Mutations in a minibinder designed against a Campylobacterota response regulator

The target is a two-component system response regulator from Campylobacterota.

Target sequence: MKRRILLLEDDQLLRETIVDFLEDRYTIIAVANGLEALEAHFNETFDLYLIDINVPQLNGIDFLQYLREKEDRVPAIFISSYNDLETIKKSFRVGADDYLKKPFAIEELDCRIEAVLRRYYAKSHTVEIGNRCQYDLFQRVLLCNGEAIYLPSKVMRLLELLIRNANRCTTNEEIIEALWHPSEEYSIGSIRIYLNTLRKYLGKESIKNVKGEGYILILNR

Starting binder sequence: MPSFSSSFFAFLAKDFGPPIAAVLAMIANLDGDPEDKDEARDAIQIFARIVFKYLKRNRGDDGIDEEDAEELEEFLDFLFDLVDDSDQ

The predicted pose of the binder on its target:
Amino acid sequence: MKRRILLLEDDQLLRETIVDFLEDRYTIIAVANGLEALEAHFNETFDLYLIDINVPQLNGIDFLQYLREKEDRVPAIFISSYNDLETIKKSFRVGADDYLKKPFAIEELDCRIEAVLRRYYAKSHTVEIGNRCQYDLFQRVLLCNGEAIYLPSKVMRLLELLIRNANRCTTNEEIIEALWHPSEEYSIGSIRIYLNTLRKYLGKESIKNVKGEGYILILNR
Amino acid sequence: MPSFSSSFFAFLAKDFGPPIAAVLAMIANLDGDPEDKDEARDAIQIFARIVFKYLKRNRGDDGIDEEDAEELEEFLDFLFDLVDDSDQ
Repeated sequence: MKRRILLLEDDQLLRETIVDFLEDRYTIIAVANGLEALEAHFNETFDLYLIDINVPQLNGIDFLQYLREKEDRVPAIFISSYNDLETIKKSFRVGADDYLKKPFAIEELDCRIEAVLRRYYAKSHTVEIGNRCQYDLFQRVLLCNGEAIYLPSKVMRLLELLIRNANRCTTNEEIIEALWHPSEEYSIGSIRIYLNTLRKYLGKESIKNVKGEGYILILNR
Repeated sequence: MPSFSSSFFAFLAKDFGPPIAAVLAMIANLDGDPEDKDEARDAIQIFARIVFKYLKRNRGDDGIDEEDAEELEEFLDFLFDLVDDSDQ
């Protein structure tokens, strides 16, 4: 799954240009004003905010300040025509992670996105599993003995759920909710097949069955 | 201005201060331009969806208090009336 980015930008041409450039690498939700950005925040989760300061309704600084007061810690990059020191200082005091001045090369925005995502997710983006496997949460790649392992989408989502709940029981109900839309048919047998696929690569001791309840991925700290 | 309970205003100020301030500022700056009125109506609708979703999430699907919902709807009607009457 691609990282999810909220783009708050009222200039239609710039908004479309950014989406077109980034959409093959990220899932972009683009909105034109601060209240739409707030609605998107209530509807979905994001890995990064790209925020134009000067947007209608709720301006970008007030938008981010509101989110930070609600304990939202998702990294944020401001995009702005302002280059005065006070606006830049206020942006970082509110909790921004970077500030990009307009006009900018789209490749510079891309580099800043990558730098912020690496800074926020790099320390926890590689998870050591067993003696020989590492899972890169950012690139969504399993490496075993240095070799990339293809995981089907549902198996990969199951692994990530188990990592999120590491050393604690992940219930069968949590697995079902994470892997299947309510309108899809599912099978408990499919869960066992997926777990056996994971055990094949991660080692048998890495995933324990809690009979009648669910499964535990065992990680060293 | 209609009479709303102090607890209702405390709720709005605590959890929705910035979005309601944005809506009120848009209304305060109206000068009769139909496009600006339409934009203000759209903002009120977005605000309404945010607050109703928050109430549903924090009080459950069946748990929205009828009094809270009625007071919110009265407040939204008041905001729409302000937009409609802005050129008088």

All structures and binding outcomes described here are computational predictions, and none has been measured.

1. The binder mutations Ile46→Gln, Arg49→Leu and Lys53→His together are predicted to weaken binding greatly. All lie on helix 2. In the starting design, Ile46 rests against the target's Leu35 and Glu39, Arg49 forms a salt bridge with that glutamate, and Lys53 hydrogen bonds to the target's Asn43. The variant cannot be placed reliably on the target, so its new contacts are unknown. Leucine cannot pair with a carboxylate and glutamine is a more polar neighbour for Leu35, either of which may contribute. The starting design is kept.

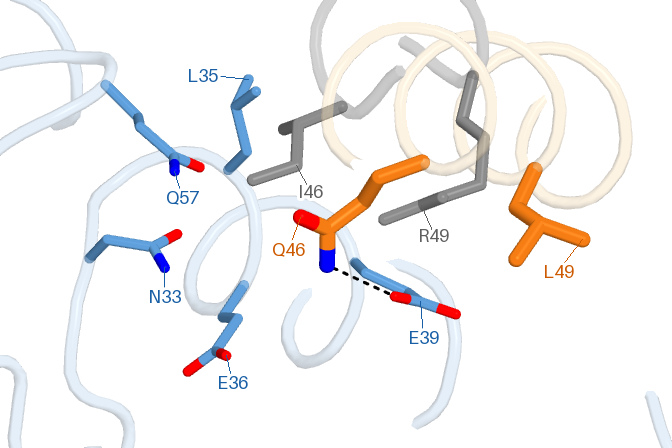
Ile46→Gln and Arg49→Leu near the target's Leu35, Glu36 and Glu39, with old side chains in gray, new ones in orange and target residues in blue. Only one of the repeated predictions is pictured each time, with dashes for its possible hydrogen bonds; the text goes by what most predictions agree on, which may be fewer bonds.

2. With Ile27→Val, predicted affinity is essentially unchanged. Neither side chain at this helix 1 position makes a lasting contact with the target, which probably explains why removing a methyl group matters so little. The mutation is not retained.

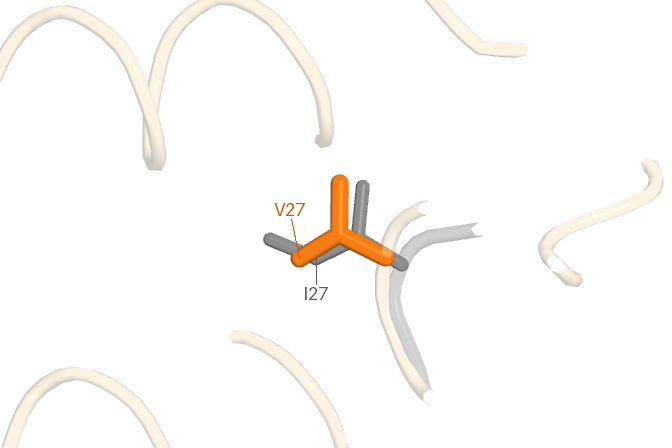
Ile27→Val, with no target residue near enough to be shown.

3. Combining Pro19→Phe, Val23→Phe and Ile46→Tyr is expected to hurt binding severely. On helix 1, Pro19 sits against the target's Leu38 and Tyr66, while Val23 grazes Leu35, which Ile46 also contacts from helix 2. No dependable bound structure emerges for the variant. Although aromatic rings can suit a hydrophobic surface, these may together be too bulky for the space between the binder's helices and the target. The starting design remains the best design so far.

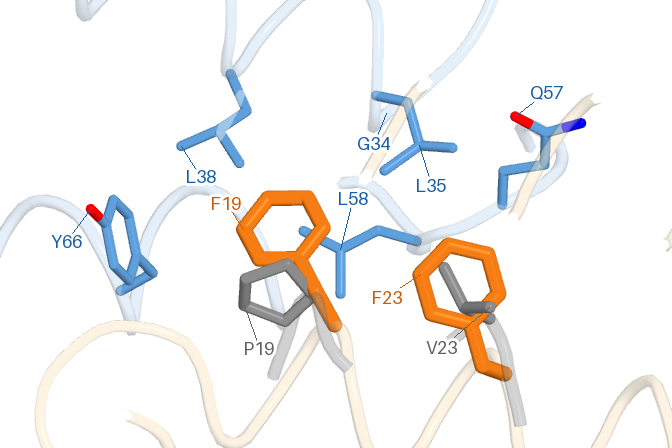
Pro19→Phe and Val23→Phe beside the target's Leu35, Leu38, Leu58 and Tyr66.

4. A variant carrying Arg49→Leu, Lys53→Arg and Arg57→Glu is predicted to bind much more weakly. Its position on the target is uncertain. Arg53 preserves the charge next to the target's Asn43, but Leu49 gives up the salt bridge to the target's Glu39, and Glu57 reverses the charge of a residue that brushes the target's Phe42. Helix 2 thus becomes more negative opposite an acidic target helix, a plausible cause of the decline. Leu49 is shared with trial 1, though neither trial isolates it. These mutations are discarded.

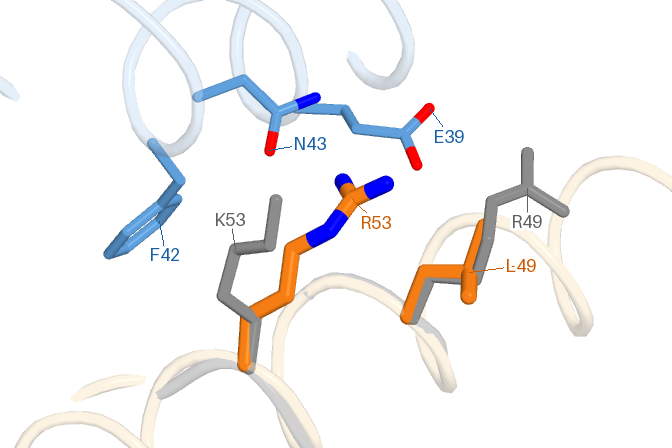
Lys53→Arg and Arg49→Leu, superimposed on the earlier design's pose, with the target's Glu39, Phe42 and Asn43.

5. Glu74→Ile leaves predicted binding about where it was. This position on the binder's helix 3 has no persistent contact with the target as either residue, so exchanging a charge for a hydrophobic group appears to matter little. The starting design stands.

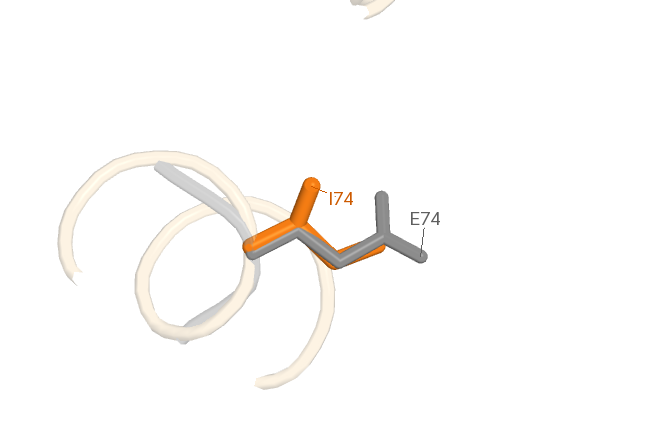
Glu74→Ile, with the old binder superimposed on the new pose and no target residue within drawing range.

6. On introducing Ala22→Val and Lys53→His, predicted affinity increases. Ala22, on helix 1, only skims the target's Gln57 and Leu58, whereas valine packs against both and reaches Leu35, apparently filling spare room. His53 lacks the lysine's hydrogen bond to the target's Asn43 but still touches that residue and adds contact with Phe42. Nearby, the binder's Tyr54 now meets Phe42, Arg49 packs against the target's Glu39, and Arg57 hydrogen bonds to the backbone of the target's His41. Either mutation could drive the gain, and the result suggests that His53 was not the main difficulty in trial 1. This becomes the best design so far.

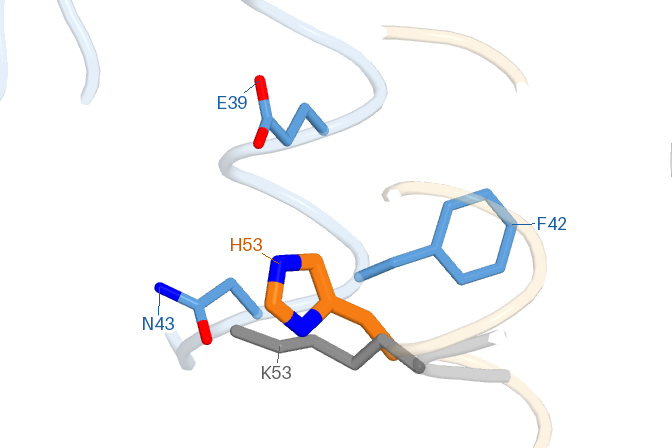
Lys53→His by the target's Glu39, Phe42 and Asn43, with the old binder overlaid on the new pose.

7. The pair Phe16→Lys and Arg57→Tyr brings a large decrease in predicted affinity. In the best design so far, Phe16 on helix 1 lightly touches the target's Tyr66, and Arg57 lies against Phe42 while bonding to the His41 backbone. The variant has no reliable binding arrangement. Tyrosine may be unable to reproduce the arginine's hydrogen bond, and lysine puts a charge in place of a hydrophobic ring, but their effects cannot be separated. Neither is kept.

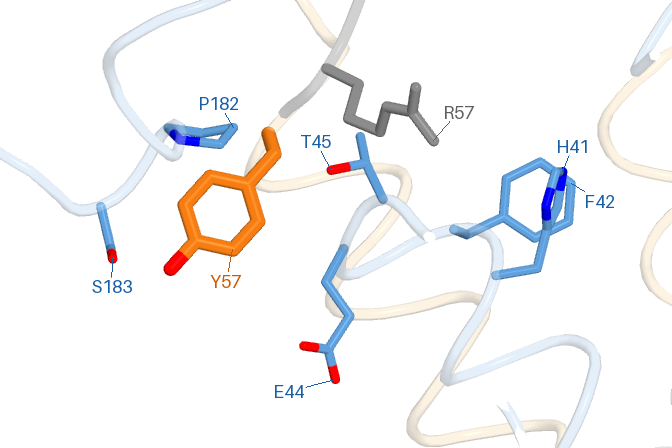
Arg57→Tyr, overlaid on the earlier design's pose, near the target's His41, Phe42, Glu44 and Pro182.

8. With Ile46→Thr, Arg59→Pro and Glu74→Ile, the binder is predicted to bind more tightly. Threonine, which is β-branched like isoleucine but smaller, preserves the contact with the target's Leu35. Position 59, in a loop, and position 74 stay clear of the target, and Ile74 alone made little difference in trial 5. Proline might stiffen the loop, but the contacts do not explain the gain. All three mutations are carried forward.

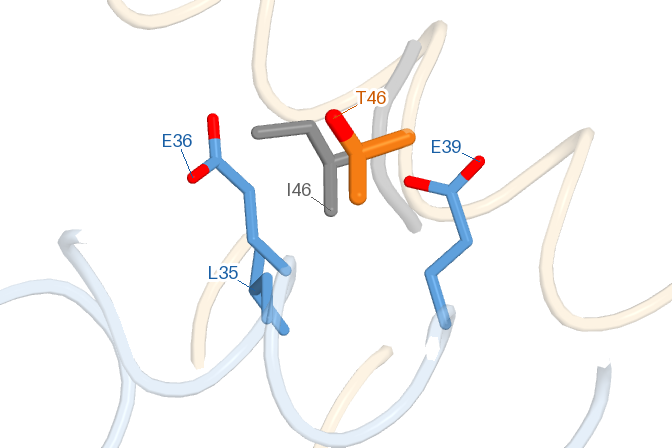
Ile46→Thr next to the target's Leu35, Glu36 and Glu39.

9. Met26→Ser, Arg57→Glu and Pro59→Phe are together expected to hurt binding substantially. Met26, on helix 1, packs against the target's Gln57, a contact that the short serine loses. The binder's Arg57, which in the best design so far bonds to the backbone of the target's Phe42 and rests against Glu177 and Pro182, gives way to a glutamate with no stable contact. Glutamate cannot donate that hydrogen bond and may be repelled by Glu177. Position 59 remains off the interface. The binder also loses the hydrogen bond from its own Glu39 to the target's Gln57 and the packing of Tyr54 on Phe42, so the interface appears to loosen at both ends. The trial 8 design is retained.

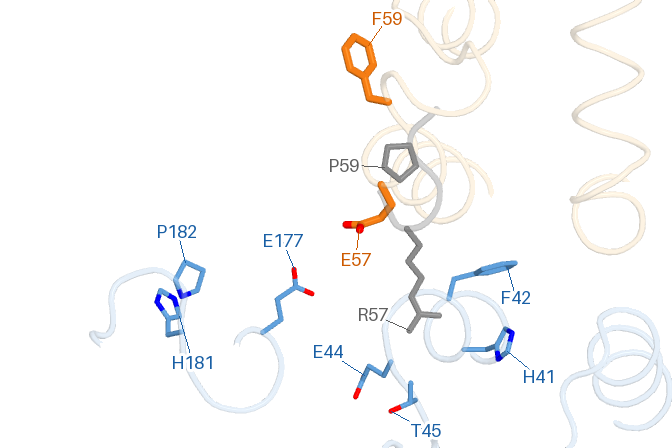
Arg57→Glu and Pro59→Phe with the target's His41, Phe42, Glu177 and Pro182.

10. Predicted affinity falls sharply with Pro18→Met, Arg49→Glu and Arg57→Glu. No trustworthy complex is obtained. Methionine replaces a compact ring that lies against the target's Tyr66, Glu49 puts a like charge where arginine paired with the target's Glu39, and Glu57 again removes the backbone hydrogen bond donor. Repulsion is a reasonable inference, consistent with trials 4 and 9, although other mutations accompany Glu57 each time. The variant is set aside.

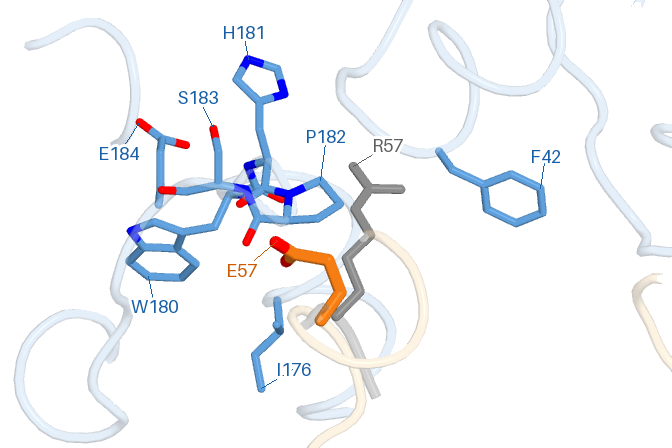
Arg57→Glu, superimposed on the earlier design's pose, near the target's Phe42, Trp180, Pro182 and Glu184.

11. The single mutation Phe16→Val is expected to help binding. Valine touches the target's Tyr66 only lightly, as phenylalanine did. The difference appears next door, where the backbones of the binder's Lys14 and Asp15 gain hydrogen bonds to the target's Lys70. Removing the bulky ring may let this part of helix 1 settle more favorably. Val16 joins the best design so far.

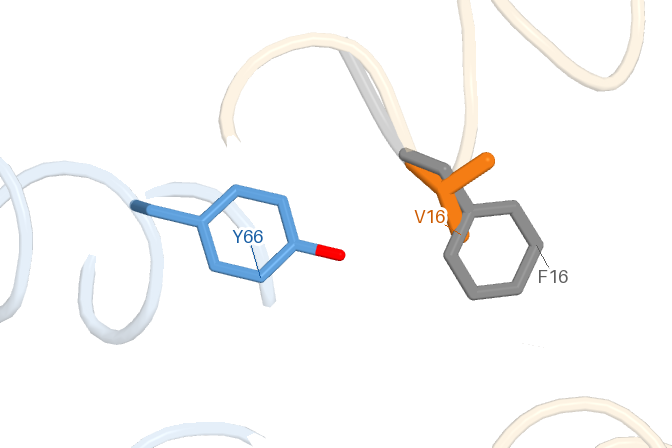
Phe16→Val and the target's Tyr66, with the old binder overlaid on the new pose.

12. Glu70→Ala has no appreciable effect on predicted affinity. Like position 74, this site on the binder's helix 3 does not engage the target before or after mutation, and its charge seems dispensable. The trial 11 design is kept.

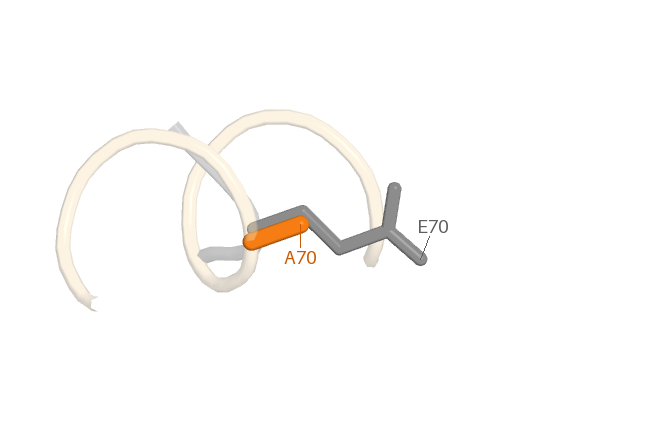
Glu70→Ala, with no target residue close enough to appear.

13. The variant with Ile20→Ala, Val51→Ile and Gly60→Arg is predicted to bind more weakly. These positions lie in helix 1, helix 2 and a loop, respectively, and none maintains contact with the target in either design. The interface therefore offers no direct explanation, although altered internal packing or the loss of a flexible glycine could shift the binder's shape. The mutations are dropped.

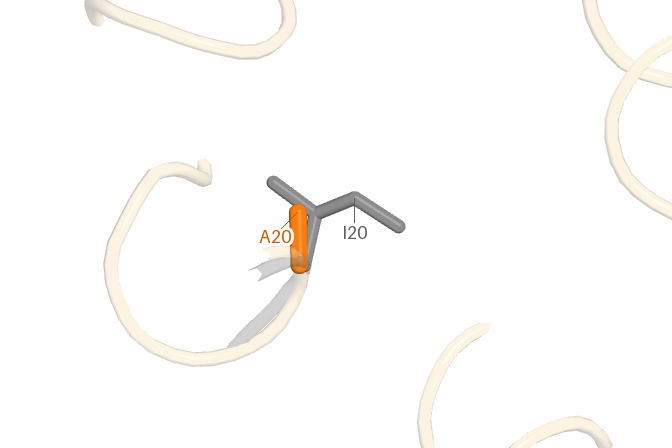
Ile20→Ala, with no target residue in drawing range.

14. With Val16→Met and Val22→Thr, the binder is predicted to bind about as well as before. Threonine has nearly the shape of valine and keeps its contacts with the target's Leu35, Gln57 and Leu58, suggesting that this site tolerates a hydroxyl group. Met16 still only grazes the target's Tyr66. The backbone hydrogen bonds from the binder's Lys14 and Asp15 to the target's Lys70 disappear without a clear net penalty, so they may not fully account for the gain in trial 11. The best design so far is unchanged.

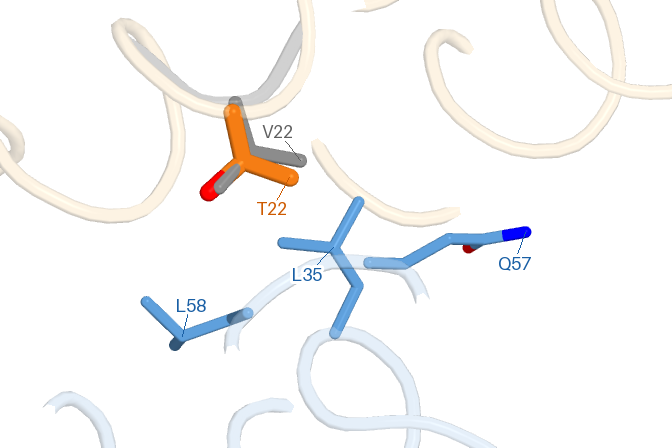
Val22→Thr among the target's Leu35, Gln57 and Leu58.

15. Lys14→Glu, Val16→Met and Gln45→Arg together increase predicted affinity. Glu14 makes only slight contact with the target's Lys70, where Lys14 had a backbone hydrogen bond. Met16 remains at the fringe of the target's Tyr66, and position 45, on helix 2, has no lasting contact as either residue. The contacts do not account for the improvement, but longer-range attraction might, since Glu14 is near the positive Lys70 and Arg45 adds positive charge to the helix facing the target's glutamates. No single mutation can be credited, and all are retained.

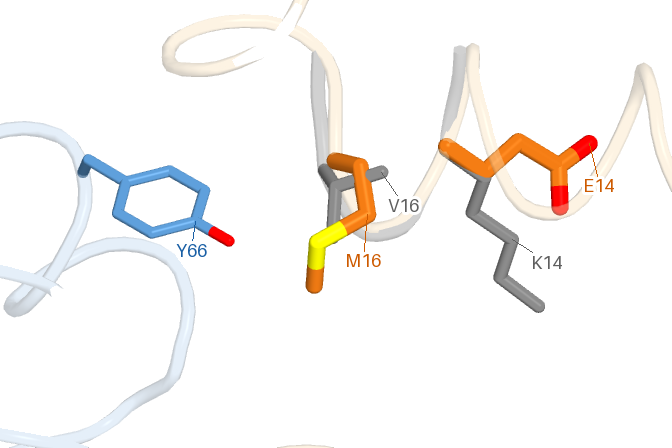
Lys14→Glu and Val16→Met with the target's Tyr66.

The design from trial 15 is the best overall. It is predicted to bind far more tightly than the starting design, with a confidently modelled interface, and carries Lys14→Glu, Phe16→Met, Ala22→Val, Gln45→Arg, Ile46→Thr, Lys53→His, Arg59→Pro and Glu74→Ile.

Final binder sequence: MPSFSSSFFAFLAEDMGPPIAVVLAMIANLDGDPEDKDEARDAIRTFARIVFHYLKRNPGDDGIDEEDAEELEIFLDFLFDLVDDSDQ

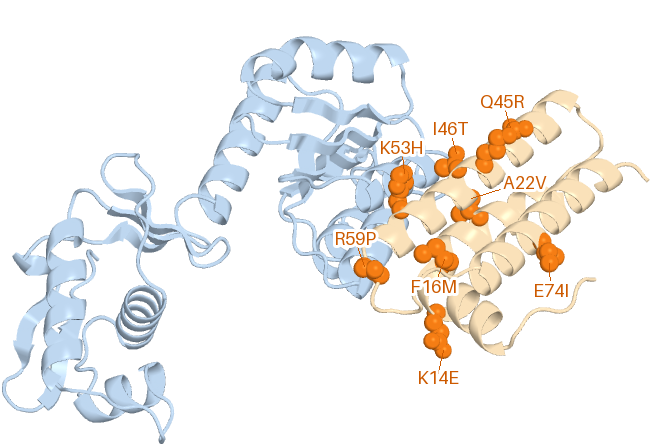
The final complex, with the target in pale blue, the binder in pale orange and side chains that differ from the start as orange spheres.

For this target, the predictions favor compact side chains over the hydrophobic patch formed by Leu35, Leu38, Leu58 and Tyr66. The binder supplies prolines at 18 and 19, valine (or possibly threonine) at 22, threonine at 46 and isoleucine at 50. Its His53 and Tyr54, with Ile50, cover the target's Phe42, and Met26 reaches the target's Gln57. At position 16, valine is preferred to phenylalanine, and methionine is accommodated.

Around this patch, the predictions favor complementary charges and hydrogen bonds. The binder's Asp15 pairs with the target's Lys70 and bonds through its backbone to Tyr66, and the binder's Glu39 bonds to the target's Gln57. On helix 2, Arg49 pairs with the target's Glu39, while Arg57 donates a hydrogen bond to the target's backbone at His41. The changes to avoid, all inferred from combined mutations, are replacing either arginine, especially with glutamate, crowding positions 19, 23 and 46 with aromatic rings, and shortening Met26. Positions 27, 70 and 74 of the binder tolerate the substitutions tried, but other sites away from the interface can still affect predicted affinity.